User: The target is a nucleotidyltransferase domain-containing protein from a Chloroflexota bacterium.

Target sequence: MPMMFRFAEQRRKLLEEEFLRIAGEMRTLGAIRFWAAGDLAADRVGPDSDLDLVVVHETDAPFRHRSDFFTSHLRPTVGVRFTVYTPRELEEFEETDLFLRHSLRLSTPVEV

Starting nanobody, numbered sequentially: QVQLVESGGGLVQAGGSLRLSCAASGRTFGINAMGWFRQAPGKEREFVAAIDLGSGSTYYADSVKGRFTISRDNAKNTVYLQMNSLKPEDTAVYYCAAMDSLYSILTRPEKGYWGQGTQVTVSS

In silico complex, binder last:
């Protein structure tokens, strides 16, 4: 179906473009590393897929509040979910957190 | 199949400049981004710079920002890496890569097409 391929392909390009825009800003925001997870990383982008990003960032904020910093400064143009770990948390959890392990199998982290 | 041929490497003194070229040939359908990686002896391959062939958008590793410039000539299916203010730590084999998107070059480069590499040596 050419129409359905065009919608999913358009969405994939939008997510990739937003990833790249965010990548250009991450050093200014103090991120150490980041990578895509979810539908984009798995090559399963559909018309409603959002961008799912894992970020390594030094912060004292509680886990559930960390995404607000990135959302407010980056003002994403698509739906974006930020999941933010400190470097220590990444070391502690990457062997036991199935989400982290799976995302790292799918994507090469971008070093900032 | 796509073939990538790098050229322009060589020996240069610190502070000097080199320009690398990468020409793509063959079935280039679906190739929308090209870029450069480098690998020094005993080190892992690292990203250097990449360009979206359609939009001209670029992305640079922090270690080369301000010194290296990537550009394209779509009529020749070629990208260039202008390397200025070269340092001994820039010494490496430089590899060209081509993929379906700039995103893919950054996040899954092993799935792309790769050249054979060209040696750049910067003496102090």
């Amino acid at each position: 179906m050419p129409m359905m391929f065009r919608f999913a392909e358009q969405r994939r390009k939008l997510l990739e473009e937003e990833f790249l825009r965010i990548a250009g800003e991450m050093r200014t925001l103090g991120a150490i590393r980041f990578w895509a997870a979810g539908d984009l990383a798995a090559d399963r982008v559909g018309p409603d897929s959002d961008l799912d990003l894992v970020v390594v960032h030094e912060t004292d904020a509680p886990f559930r509040h960390r995404s607000d910093f990135f959302t407010s400064h980056l003002r994403p143009t698509v739906g974006v979910r930020f999941t933010v770990y400190t470097p220590r948390e990444l070391e502690e959890f990457e062997e036991t957190d199935l989400f982290l392990r799976h995302s790292l199998r799918l994507s090469t982290p971008v070093e900032v | 199949q796509v073939q990538l041929v790098e050229s322009g490497g060589g020996l240069v003194q610190a502070g000097g400049s080199l320009r690398l070229s990468c020409a793509a040939s063959g079935r280039t359908f679906g190739i929308n981004a090209m870029g450069w990686f480098r690998q020094a002896p005993g080190k892992e391959r690292e990203f250097v710079a990449a360009i979206d062939l359609g939009s001209g958008s670029t992305y640079y590793a922090d270690s080369v920002k301000g010194r290296f410039t990537i550009s394209r000539d779509n009529a020749k299916n070629t990208v260039y890496l202008q390397m200025n203010s070269l340092k001994p730590e820039d010494t490496a084999v430089y590899y060209c890569a081509a993929m379906d998107s700039l995103y893919s070059i950054l996040t899954r480069p092993e799935k792309g097409y790769w050249g054979q590499g060209t040696q750049v040596t910067v003496s102090s």

The structures and effects discussed here are a model's predictions, plausible but untested by experiment.

Would R108K tighten or loosen the grip on the target?

Model: Tighten it, the model predicts. In the binder's CDR3, R108 forms a salt bridge with target D43. Lysine instead lies against target A41 and hydrogen-bonds to its backbone. The shorter side chain may fit that spot well enough to outweigh the lost bridge. R108K joins the parent, the best design so far, on which each step builds.

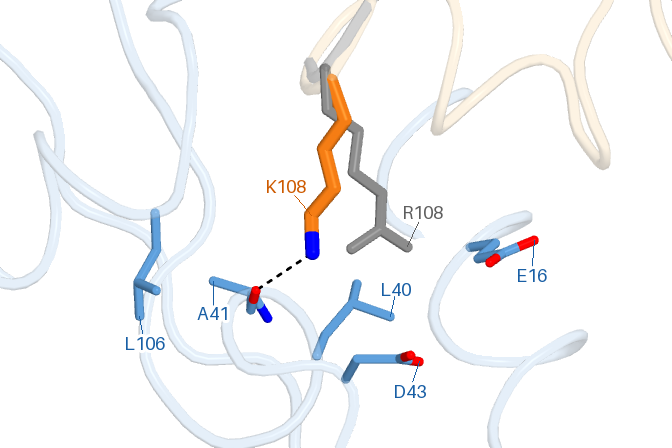
R108K near target L40, A41 and D43, with the old side chain gray, the new one orange and target residues blue. These views use one predicted model apiece and draw its polar contacts as dashes; the text counts only contacts that most of the models share.

User: Is L106Y likely to strengthen binding?

Model: No, it probably weakens it greatly. The binder's L106, in CDR3, only grazes target L20, T108 and V110, yet with tyrosine the model finds no reliable binding arrangement. A large ring with a polar tip may not fit this mostly nonpolar spot. Leucine stays.

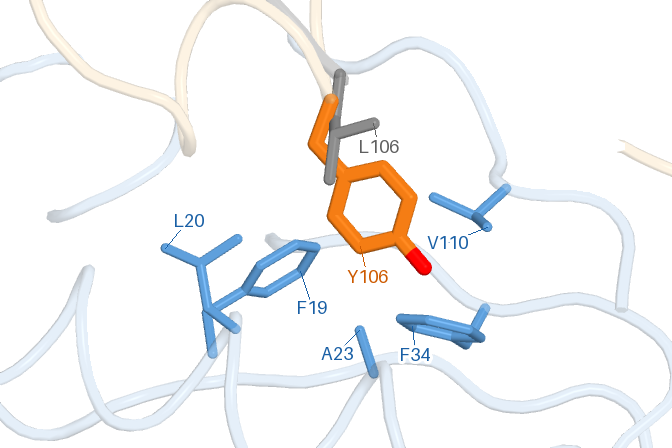
L106Y with target F19, L20, A23, F34 and V110.

User: I'm tempted to drop the combination of L102F, Y103I and T107Y from the panel. Would that mean missing a better binder?

Model: No, drop it; predicted binding declines sharply. In the parent's CDR3, L102 rests on target L20, and Y103 nestles among target E16, F19, A36 and L40. Binder T107 touches target F19 and makes a backbone-to-backbone hydrogen bond with target T108. With all three replaced, the complex cannot be modelled convincingly, and no single mutation can be blamed.

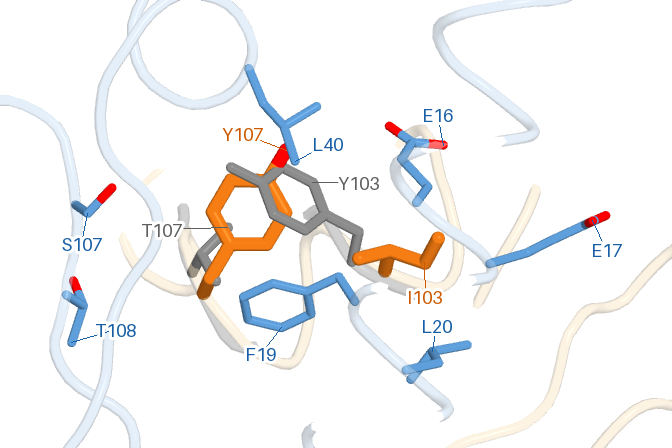
T107Y and Y103I with target E16, F19, L20, L40 and T108.

User: Would Y59H tighten or loosen the hold?

Model: Loosen it, by the prediction. The binder's Y59, in CDR2, leans on A23 in a target helix, and histidine does too. The contacts therefore don't explain the loss, though a smaller, more polar ring may cover alanine's methyl group less well. The parent is unchanged.

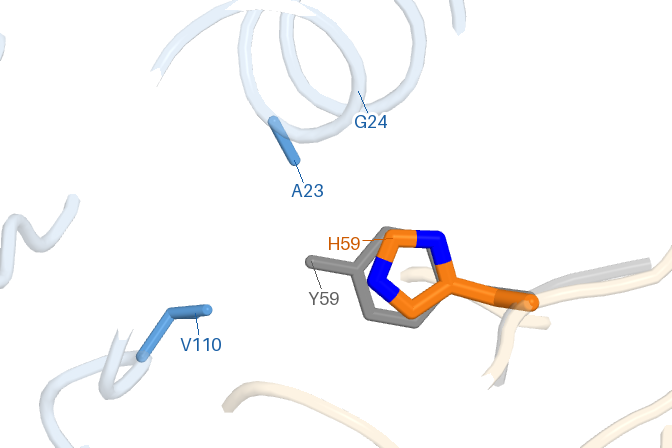
Y59H beside target A23, G24 and V110.

User: Is M99G likely to improve binding?

Model: Yes, likely. Neither methionine nor glycine at this CDR3 position has a lasting contact with the target, but binder P109 now settles against target T108. Glycine frees the backbone and removes bulk, which may let the loop seat itself differently. M99G is carried forward.

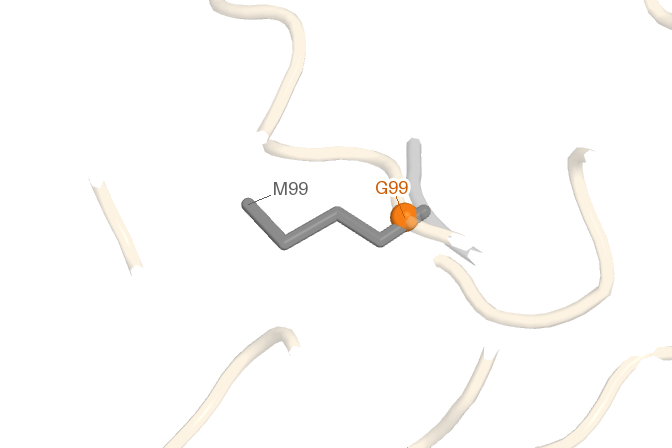
M99G, with no target residue near enough to show.

User: If I leave S101N off the panel, do I miss a better binder?

Model: No, leave it off; binding is expected to decline. The binder's S101, in CDR3, hydrogen-bonds to target E16, and asparagine keeps that bond. The contacts show no cause, but the larger amide may need more room than serine's compact hydroxyl.

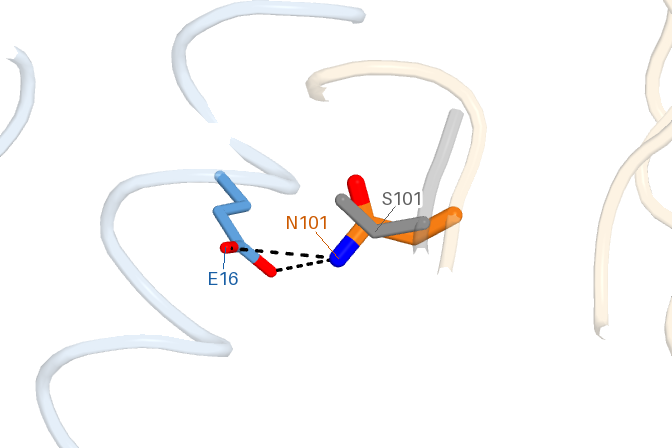
S101N beside target E16.

User: Would G54S make the grip tighter or looser?

Model: Neither, likely. This CDR2 position has no consistent contact with the target as glycine or as serine, so the added hydroxyl seems to have nothing to work on. The parent keeps glycine.

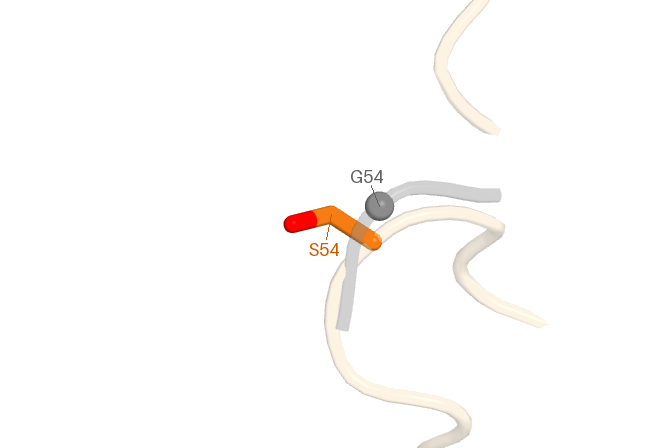
G54S, with no target residue within drawing range.

User: Is F29S likely to strengthen binding?

Model: No, it is probably neutral. Residue 29, in the binder's CDR1, doesn't engage the target before or after, which may be why losing a whole aromatic ring matters so little. The parent stays as it is.

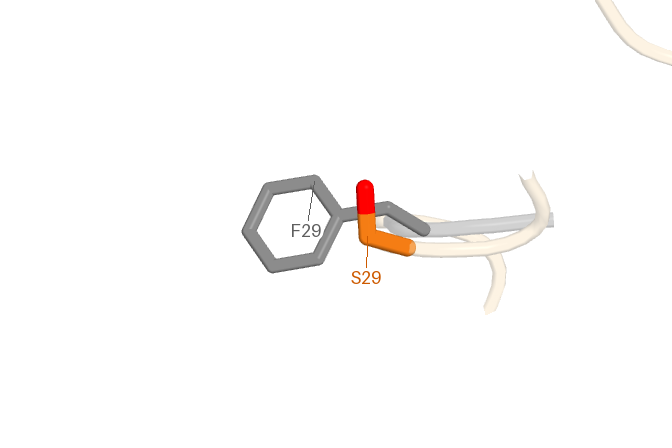
F29S, with no target residue close enough to appear.

User: I'm tempted to skip F29S combined with Y59F and I105L. Would I miss a better binder?

Model: Yes, keep it; it is predicted to bind better. Binder F59 retains the contact with target A23 while shedding tyrosine's hydroxyl. Positions 29 and 105, the latter in CDR3, still make no regular target contact, but neighbouring binder L106 now rests firmly on target V110. F29S alone was neutral, which points toward the other two mutations, though this step cannot separate them. All three enter the parent.

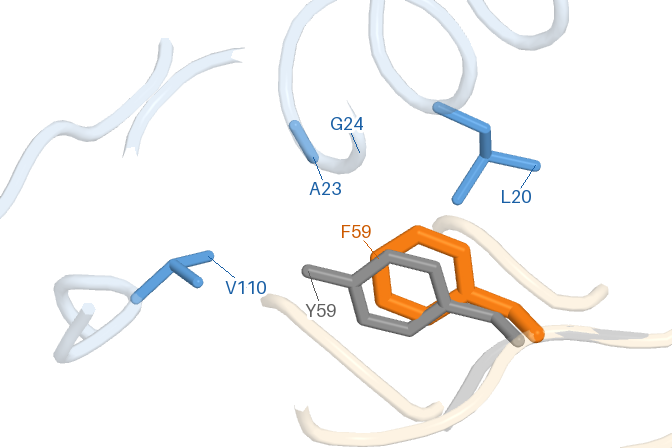
Y59F with target L20, A23, G24 and V110.

User: Would L106I tighten or loosen the grip?

Model: Neither, in all likelihood. The binder's leucine sits against target V110, whereas isoleucine just brushes target L20, T108 and V110. Set beside the tyrosine result, this suggests the spot accepts an aliphatic side chain of about this size. Leucine is retained.

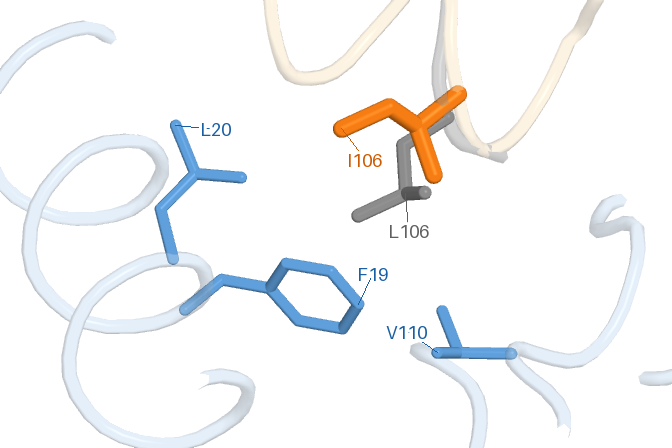
L106I with target F19, L20 and V110.

User: Are L102F, L106D and K108R together likely to strengthen binding?

Model: No, they probably weaken it severely. In the parent, L102 meets target L20, L106 meets target V110, and K108 bonds to the backbone of target A41. The variant has no dependable placement on the target. Aspartate puts a charge against a nonpolar patch, and K108R undoes an earlier gain, but the share of each mutation is unknown. None is kept.

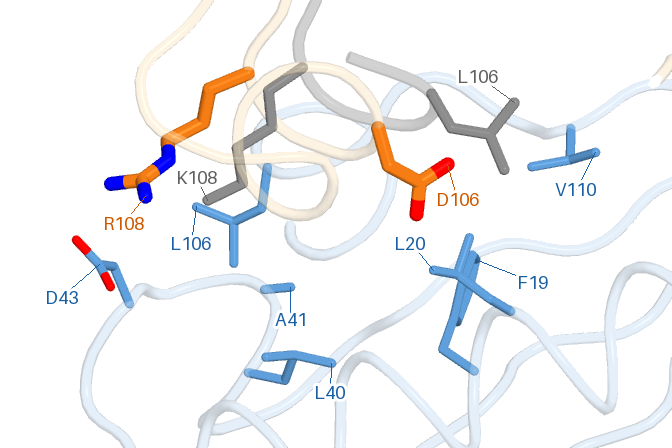
L106D and K108R, overlaid on the parent's pose, with target F19, L20, A41, D43 and V110.

User: Would dropping the combination of F59Y, S101Y and Y103N cost me a better binder?

Model: No, drop it; computed binding falls steeply. The parent's F59 touches target A23, its S101 bonds to target E16, and its Y103 lies among target E16, F19, A36 and L40. The model cannot dock the variant with any certainty. Tyrosine at 59 was compatible with earlier parents, so the two CDR3 mutations are the likelier culprits.

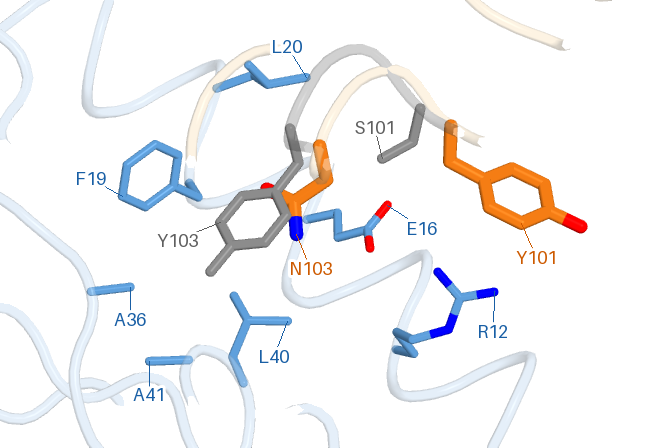
Y103N and S101Y, superimposed on the parent's pose, with target R12, E16, F19, A36 and L40.

User: Would S101Y alone tighten or loosen the hold?

Model: Loosen it a great deal, the model suggests. Where serine bonded to target E16, tyrosine leaves no trustworthy complex. It also has a hydroxyl, but carries it on a long, rigid ring that probably doesn't fit. This mutation could account for the previous step's loss by itself, though that doesn't clear Y103N. Serine stays.

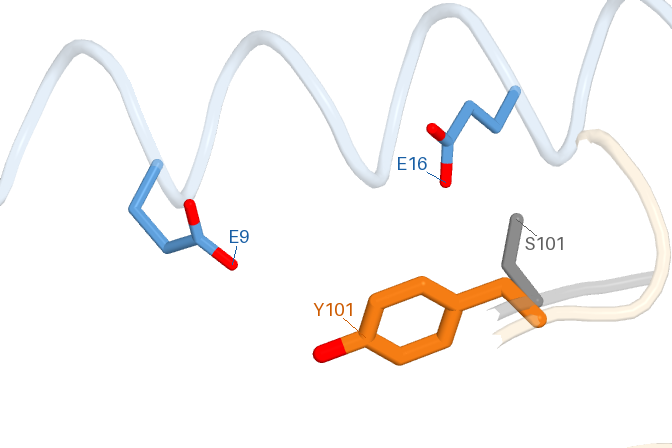
S101Y with target E9 and E16.

User: Is the set L102W, Y103K and E110T likely to strengthen binding?

Model: No, it probably makes binding much weaker. In the parent's CDR3, L102 covers target L20, Y103 fills the site around target F19 and L40, and E110 only skims target T108. No credible binding mode emerges for the variant. Lysine brings charge into a largely hydrophobic site and tryptophan adds bulk, but neither is isolated here. The parent stands.

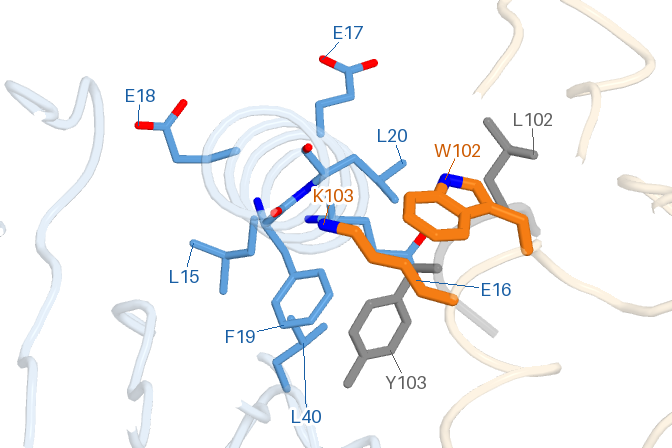
Y103K and L102W, placed on the parent's pose, with target E16, F19, L20 and L40.

User: I'm inclined to drop Y103W. Would that mean missing a better binder?

Model: No, drop it; predicted binding is far poorer. Tryptophan reaches the same target residues as tyrosine, E16, F19, A36 and L40, but binder S101 loses its hydrogen bond to target E16. The larger ring may push the loop out of position, so keeping a residue's own contacts need not preserve its neighbours'.

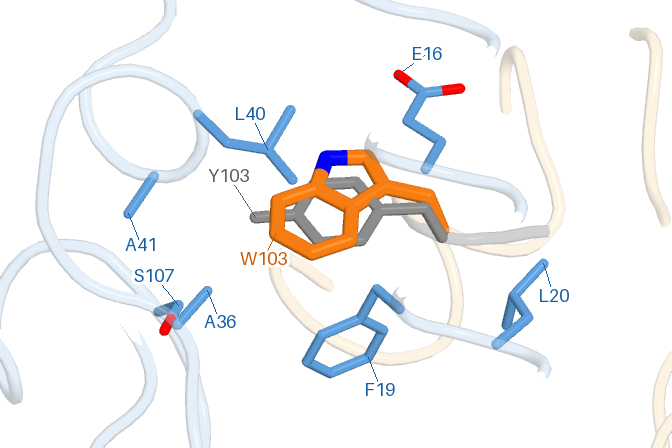
Y103W among target E16, F19, L20, A36 and L40.

User: Would S101L tighten or loosen the grip?

Model: It is expected to loosen it drastically. Leucine's side chain cannot replace serine's hydrogen bond to target E16, and the model no longer settles on a convincing complex. Since asparagine, tyrosine and leucine all fare worse, the position appears to need something both small and polar. Serine remains.

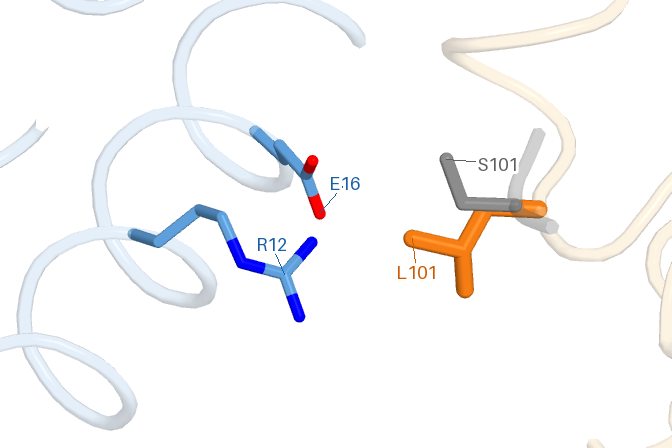
S101L with target R12 and E16.

User: Is T107I likely to strengthen binding?

Model: No, it probably weakens it. Like threonine, isoleucine touches target F19 and keeps the backbone hydrogen bond with target T108. It also reaches target W35 and S107, and binder K108 gains a salt bridge with target D43. These additions don't explain the decline; perhaps threonine's smaller size or its hydroxyl suits the site better. The mutation is not adopted.

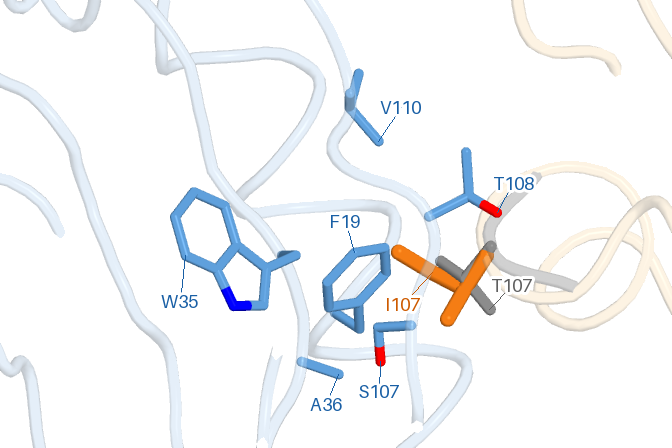
T107I with target F19, W35, S107 and T108.

User: I'm tempted to cut F59M from the panel. Would I lose a better binder?

Model: No, cut it; modelled binding declines. The binder's phenylalanine lies on target A23, whereas methionine shifts to target L20. Together with the histidine result, this suggests that a flat six-membered ring serves best against this part of the helix.

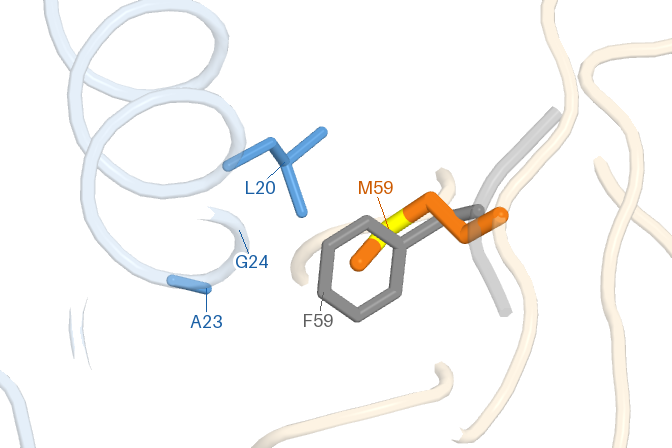
F59M with target L20, A23 and G24.

User: Which design comes out best, and what does this target want from a binder?

Model: The best design carries F29S, Y59F, M99G, I105L and R108K. It is predicted to bind far better than the starting nanobody, with a confidently modelled interface.

Its sequence: QVQLVESGGGLVQAGGSLRLSCAASGRTSGINAMGWFRQAPGKEREFVAAIDLGSGSTFYADSVKGRFTISRDNAKNTVYLQMNSLKPEDTAVYYCAAGDSLYSLLTKPEKGYWGQGTQVTVSS

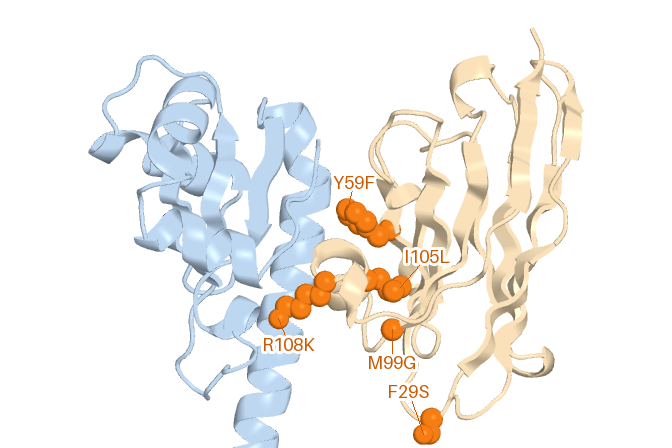
The final complex, with the target pale blue, the binder pale orange and side chains that differ from the start as orange spheres.

The predictions favor an interface carried mainly by CDR3. They prefer a small hydrogen-bonding serine at binder 101 for target E16, and tyrosine at 103 among target E16, F19, A36 and L40. Binder 106 suits leucine or isoleucine near target V110. Threonine at 107 meets target F19 and pairs backbones with target T108, and lysine is favored over arginine at 108, by target A41. Leucine at 102 covers target L20, though its replacements were only tried in combinations.

Around that core, binder D100 forms a salt bridge with target R12, binder P109 rests on target T108, and framework D62 touches target R27; none of these was varied. In CDR2, the predictions favor phenylalanine or tyrosine at 59 against target A23. Glycine at 99 seems to help indirectly, while serine at 29 or 54 makes little difference alone.

They argue against larger side chains at binder 101, tryptophan at 103, tyrosine at 106, isoleucine at 107, and histidine or methionine at 59. On this target, the predictions favor a close fit of the loop over added bulk or extra contacts.